User: The target is a Knr4/Smi1-like domain-containing protein from Bacillus.

Target sequence: MTEEEFRAAEKSLRASFPKAYKRLLHKKNPAEIGEWIFFPIREQGRLQKTWDDVIRQNSVCREESMPDDMIVIADNGTGDKLCLKKADGVMEETVYLWDHETAGVELYAAAIGELIENEKE

Starting minibinder: MSFEEFFRRFVESPEFRRHFYYWLYRNGIEYDFGEDTEFEEVEEEFEEYREEFMEFMMERFRRRYR

Backbone model:
Amino acid sequence: MTEEEFRAAEKSLRASFPKAYKRLLHKKNPAEIGEWIFFPIREQGRLQKTWDDVIRQNSVCREESMPDDMIVIADNGTGDKLCLKKADGVMEETVYLWDHETAGVELYAAAIGELIENEKE
Amino acid sequence: MSFEEFFRRFVESPEFRRHFYYWLYRNGIEYDFGEDTEFEEVEEEFEEYREEFMEFMMERFRRRYR
């Protein structure tokens, strides 16, 4: 993906992603870590693989019970989602789990880097 | 999870179908499904790969409900 495409997602979501998120999606778009498939950054030349992007998932597809300050970044096909907390135009590094049955949010990992390390086993 | 529950999730959940599209991609299976694809267009492919896709997804549900 291009820098312009990545920045378009940040502009639409009104917050900057953590550097680890950007590195992950630059390496592979869409990306996966363990059971989690990350929503892609939309690429105009690859829409077949990137049409269901992070902007769409945080607007048209956003769950009504999702807290207003959470940006959804991945799911695992069960209904559960991973989120980053948005504060003052910045998405914080902590990864939260949104439980689709309870609509509860809980700490999942301290950062995407920890998520990667946890899945190397 | 039963096959009927698995099939129901596939029919009722665009999220679940998106994971099927990703599964096809990672396995090198060509497909032309996208944003405008109707369920009926995917059903034949789903039935062909049902067992393999179920196996791929079972780990996620096992973790969820262990």

Model: The structures and binding effects that follow, however plausible, are computed rather than measured.

User: Were the binder to carry H19->F, how would it fare against the target?

Model: Likely better than the start, so this becomes the current lead. On binder helix 2, phenylalanine keeps histidine's packing against target I37, D75, N76 and G77 but gives up its hydrogen bonds to D75 and the G77 backbone. Binder F6 and F10 also settle against target G77 as binder E15 withdraws, suggesting that this patch prefers a nonpolar cover.

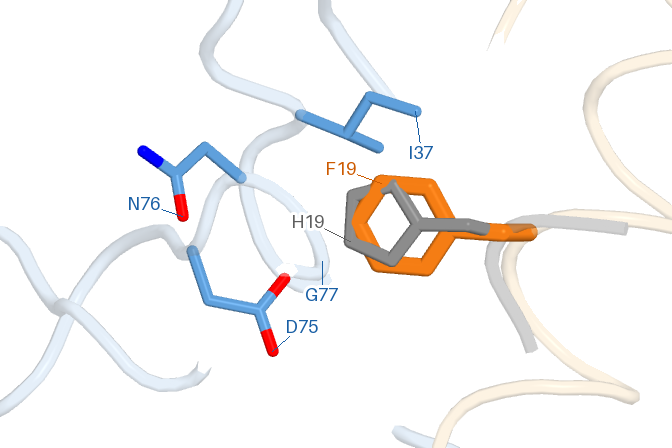
H19->F beside target I37, D75, N76 and G77, with the old side chain gray, the new one orange and target residues blue. These views use one predicted model apiece and draw its polar contacts as dashes; the discussion ignores those that don't recur across predictions.

User: Would you expect R60->Q to help the binder engage?

Model: No, it should hinder engagement greatly. On helix 3, glutamine retains the hydrogen bond to the target E35 backbone but loses the salt bridge to target E32. Binder R64 and Y65 lose polar contacts too, so the damage may spread along the helix.

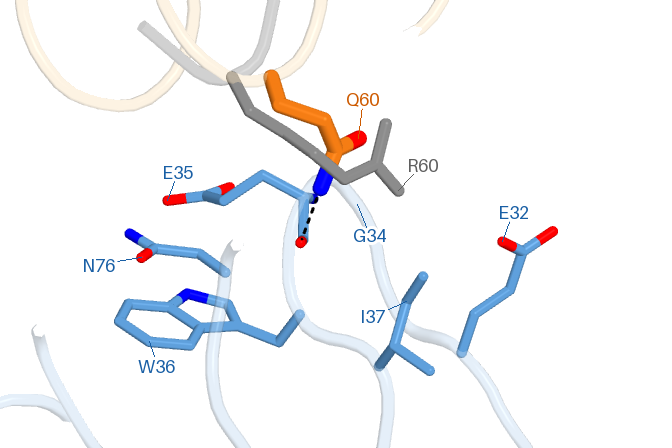
R60->Q near target E32, E35 and N76.

User: In what direction, if any, would R17->K/V42->I move binding?

Model: Upward, by prediction, and both substitutions join the current lead. Either side chain at 17, on helix 2, only grazes target W51, and neither at 42, on helix 3, makes a lasting target contact. The contacts do not explain the gain.

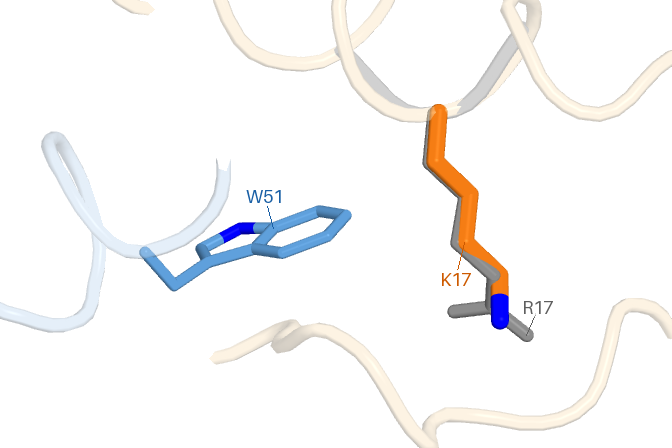
R17->K beside target W51.

User: Does the Y25->L variant still hold onto the target as well as before?

Model: No, it is predicted to hold on far less well. The helix 2 tyrosine rests against target K49, whereas leucine finds no stable partner, perhaps because it has neither the reach nor the charge to engage that lysine.

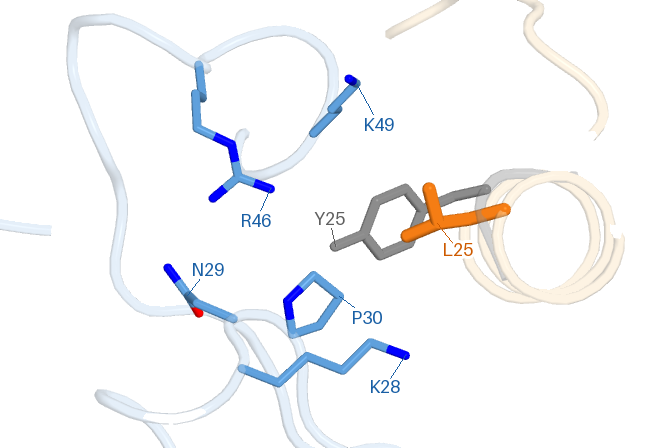
Y25->L near target K28, R46 and K49.

User: How would F19->H/Y22->H fare relative to the current lead?

Model: Likely far worse. Binder H19 regains a hydrogen bond to target D75. One helical turn along, H22 keeps tyrosine's hydrogen bond to target E32 but loses the one to K28, along with packing against P30 and E32. Both smaller, polar rings may contribute.

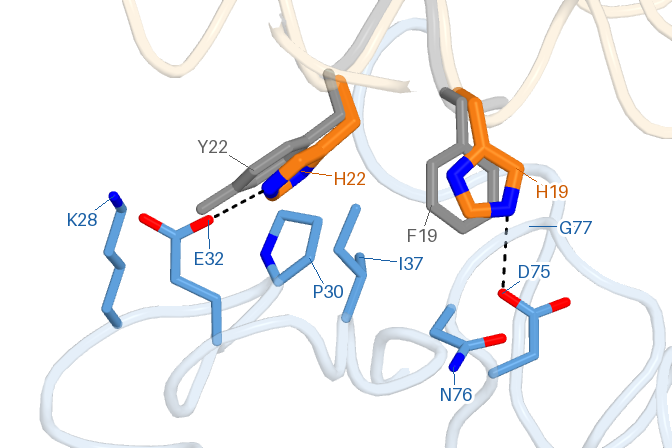
F19->H/Y22->H with target K28, P30, E32, I37 and D75.

User: Would you expect Y25->D to help?

Model: No, predicted engagement seems unaffected, and the current lead stays. Aspartate still lies against target K49 and adds a salt bridge to it, which plausibly compensates for the missing ring as leucine cannot.

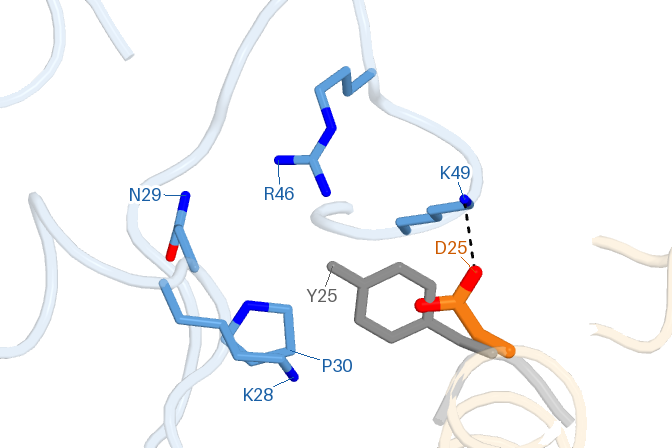
Y25->D near target K28, R46 and K49.

User: Which way, if any, would R63->M/Y65->L move binding?

Model: Sharply downward, in the prediction. On helix 3, methionine still touches target E35 but cannot make arginine's salt bridges to E35 and E119. In the binder's tail, leucine loses tyrosine's hydrogen bond to target E101. Nonpolar side chains seem ill suited to this acidic surface, though the two effects cannot be separated.

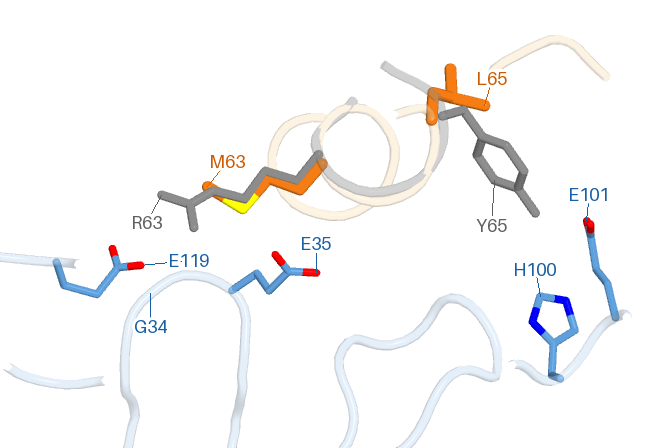
R63->M/Y65->L with target E35, E101 and E119.

User: Does the K17->P/E35->Q variant hold on as well as the current lead?

Model: No, it is expected to hold on less well. In the binder's loop, Q35 stays against target W51 but loses the salt bridge to target R56. Proline at 17 gives up a glancing contact with W51 and may distort helix 2. Either could be responsible.

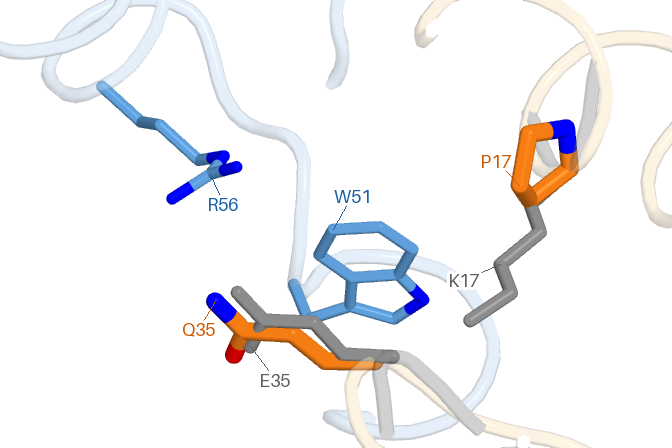
K17->P/E35->Q beside target W51 and R56.

User: Were the binder to carry R18->K/E35->I, how would it fare?

Model: Likely far worse than the current lead. On helix 2, lysine keeps the salt bridges to target D52 and D75 but loses contact with target F39, whose ring may suit arginine's flat tip. Isoleucine keeps touching target W51 but forfeits the bridge to R56, so the cost may be shared.

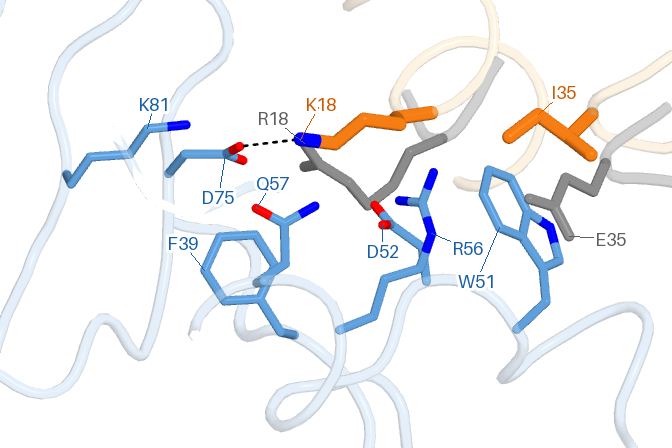
R18->K/E35->I with target F39, W51, D52, R56 and D75.

User: Should R64->A help the binder engage?

Model: No, it should hinder engagement. This arginine ends helix 3 and forms salt bridges with target D80, D99 and E101. Alanine merely brushes target N76 and T78, probably leaving that acidic cluster without a countercharge.

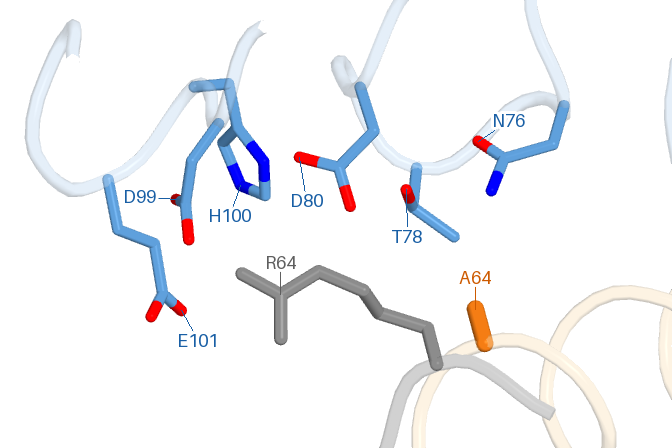
R64->A facing target T78, D80, D99 and E101.

User: In what direction, if any, would F56->Y move binding?

Model: Steeply downward, by prediction. Binder F56, on helix 3, sits against target I37. An added hydroxyl may be hard to accommodate at this nonpolar contact, but the variant has no reliable modelled placement, so that is conjecture.

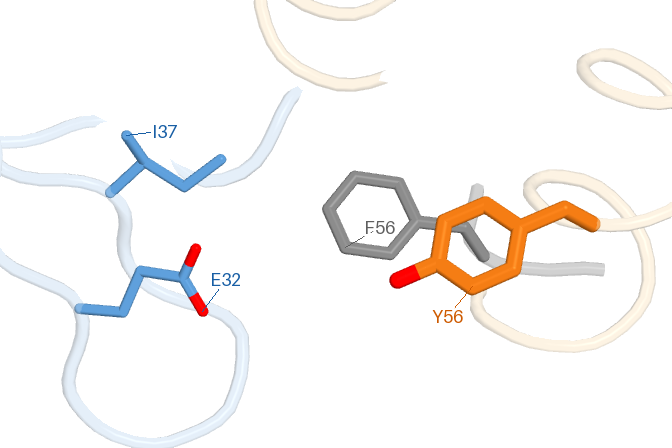
F56->Y near target E32 and I37.

User: Does the R60->Y variant still hold on as well?

Model: No, its predicted hold is far weaker. Arginine pairs with target E32 and hydrogen-bonds to the target E35 backbone. A rigid, neutral ring may suit neither role, although the variant's pose is too uncertain to assign contacts.

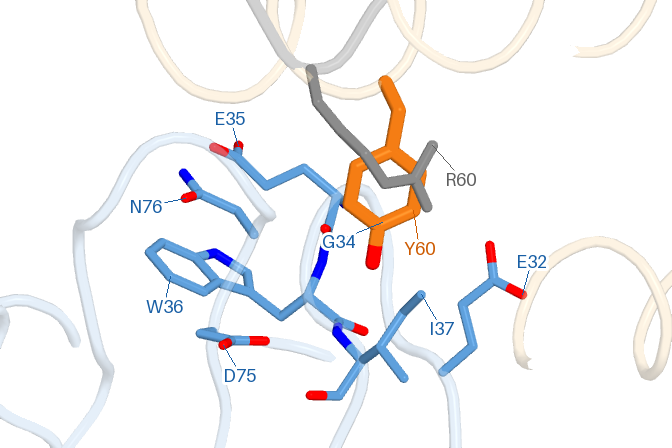
R60->Y laid onto the earlier design's pose, near target E32, E35 and N76.

User: How would a binder carrying F19->H/D32->E fare?

Model: Likely worse than the current lead. Binder loop position 32 only skims target Q48 with either acid. Histidine restores hydrogen bonds to target D75 and the G77 backbone, but the earlier single substitution favors phenylalanine here, making position 19 the likelier cause.

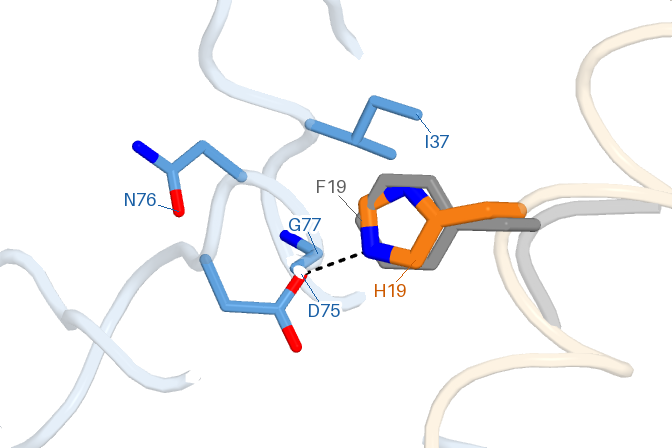
F19->H beside target I37, D75, N76 and G77.

User: Would you expect Y22->Q/E35->H to help?

Model: No, it should hinder engagement severely. Glutamine loses tyrosine's hydrogen bonds to target K28 and E32 and its packing against P30. Binder H35 gains a backbone hydrogen bond to target Q48 as binder Y31 loses its own, and the bridge to target R56 disappears. Both sites plausibly contribute.

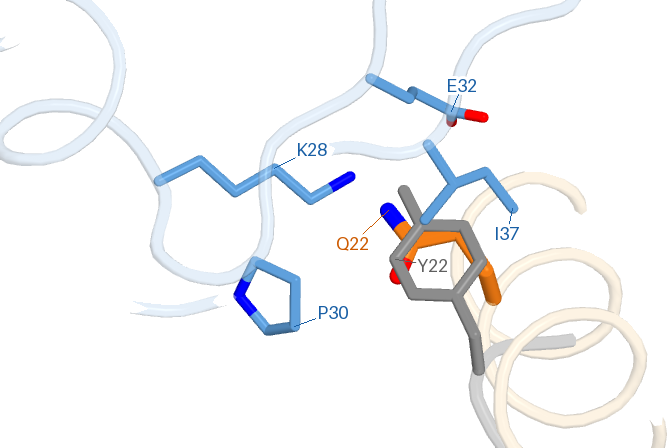
Y22->Q with target K28, P30, E32 and I37.

User: Which way, if any, would F10->A move binding?

Model: Far downward, as modelled. From helix 1, phenylalanine reaches target G77, and alanine falls short. Glycine leaves its backbone exposed, which probably suits a broad ring lying against it.

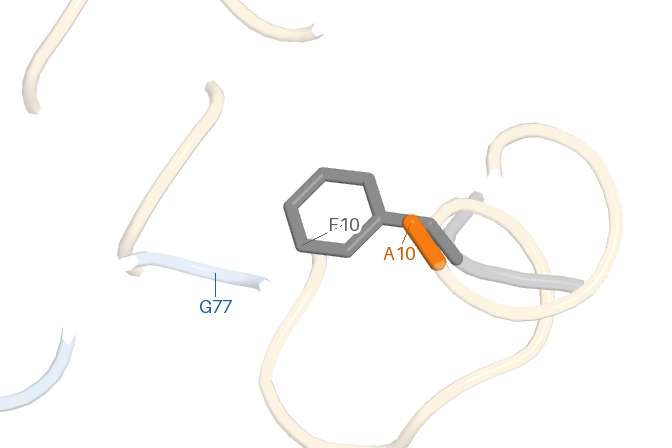
F10->A beside target G77.

User: Does the F56->R/R63->K variant hold on as well as before?

Model: No, it is predicted to hold on much less well. Binder R56 trades packing against target I37 for a hydrogen bond to the G34 backbone and a salt bridge to target E32, which binder R60 loses. Binder K63 keeps the bridge to target E119 but releases target E35. The new polar contacts apparently cannot cover these losses.

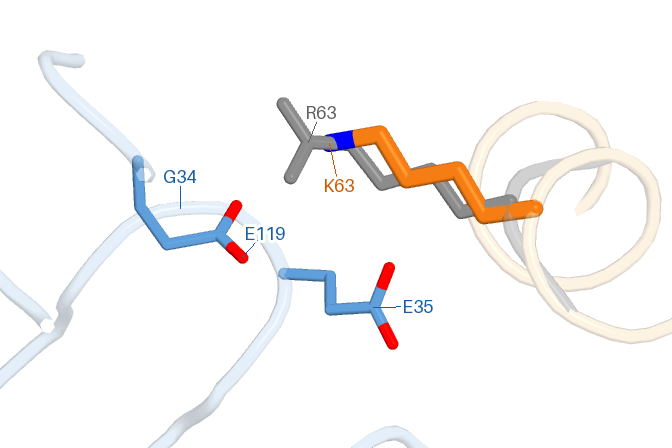
R63->K near target G34, E35 and E119.

User: Were the binder to carry Y25->D/E59->P, how would it fare?

Model: Likely better, and both substitutions enter the current lead. Binder D25 again adds a salt bridge to target K49. On helix 3, P59 just grazes target E35, where glutamate has no lasting contact. Since Y25->D alone is about neutral, proline appears to make the difference, alone or with aspartate, though the contacts do not show why.

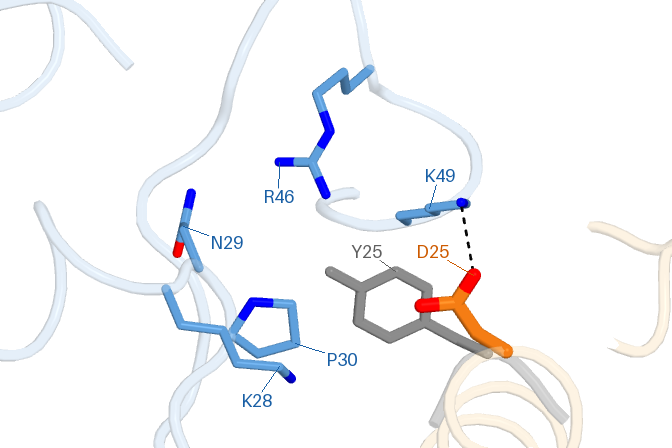
Y25->D with target K28, R46 and K49.

User: Would you expect Y22->W/R64->N to help?

Model: No, it should hinder engagement greatly. Tryptophan preserves packing against target P30, E32 and I37 but loses tyrosine's hydrogen bonds to K28 and E32. Asparagine hydrogen-bonds to target E35 but abandons the salt bridges to D80, D99 and E101. The missing hydroxyl and charge may both matter.

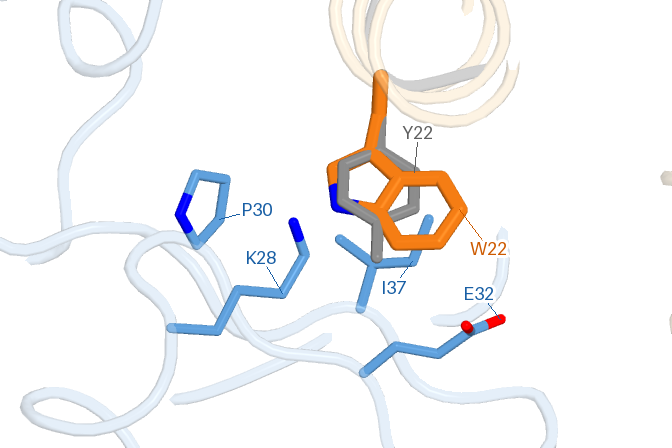
Y22->W with target K28, P30, E32 and I37.

User: In what direction, if any, would F10->N move binding?

Model: Strongly downward, by prediction. Asparagine loses the ring's contact with target G77, and binder F6 comes off target T78. As with alanine, a smaller side chain seems unable to cover this loop.

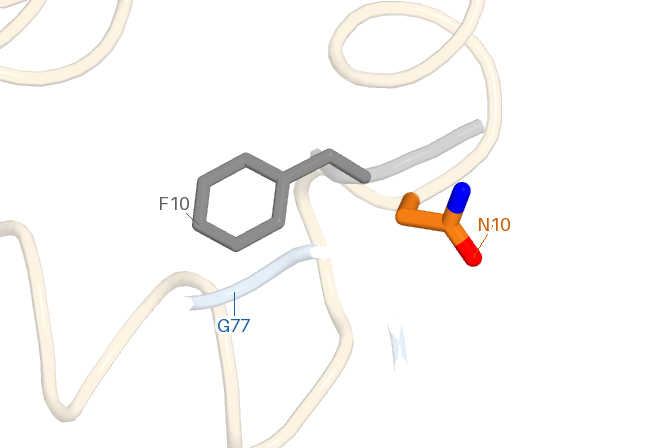
F10->N beside target G77.

User: Which design ranks best overall?

Model: The one carrying R17->K/H19->F/Y25->D/V42->I/E59->P, which is predicted to bind far better than the start and has a confidently modelled interface.

Its sequence: MSFEEFFRRFVESPEFKRFFYYWLDRNGIEYDFGEDTEFEEIEEEFEEYREEFMEFMMPRFRRRYR

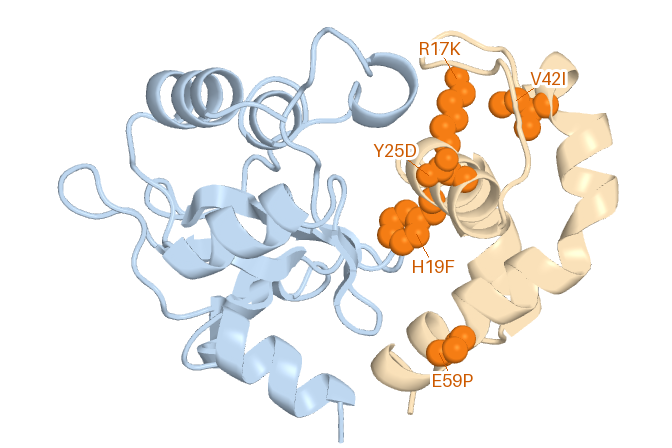
The whole final complex, with the target pale blue, the binder pale orange and side chains that differ from the start as orange spheres.

User: What does this target want from a binder?

Model: The predictions favor phenylalanines at binder positions 10, 19 and 56, covering target I37 and the stretch from D75 to G77. They also favor arginine at 60, against the target E35 backbone, and at 64, facing target D80, D99 and E101. At binder position 25, either tyrosine or aspartate suits target K49.

Paired substitutions give less direct support for keeping binder R18 against target F39, D52 and D75, binder Y22 with its hydroxyl toward target K28 and E32, and binder E35 opposite target R56. The same goes for binder R63 and Y65, beside target E35 and E101.

The predictions argue against shrinking binder F10, placing histidine at 19 or leucine at 25, making position 56 more polar, or neutralizing the helix 3 arginines. An added hydrogen bond or salt bridge is no assurance of better predicted binding when it replaces a well-placed nonpolar ring.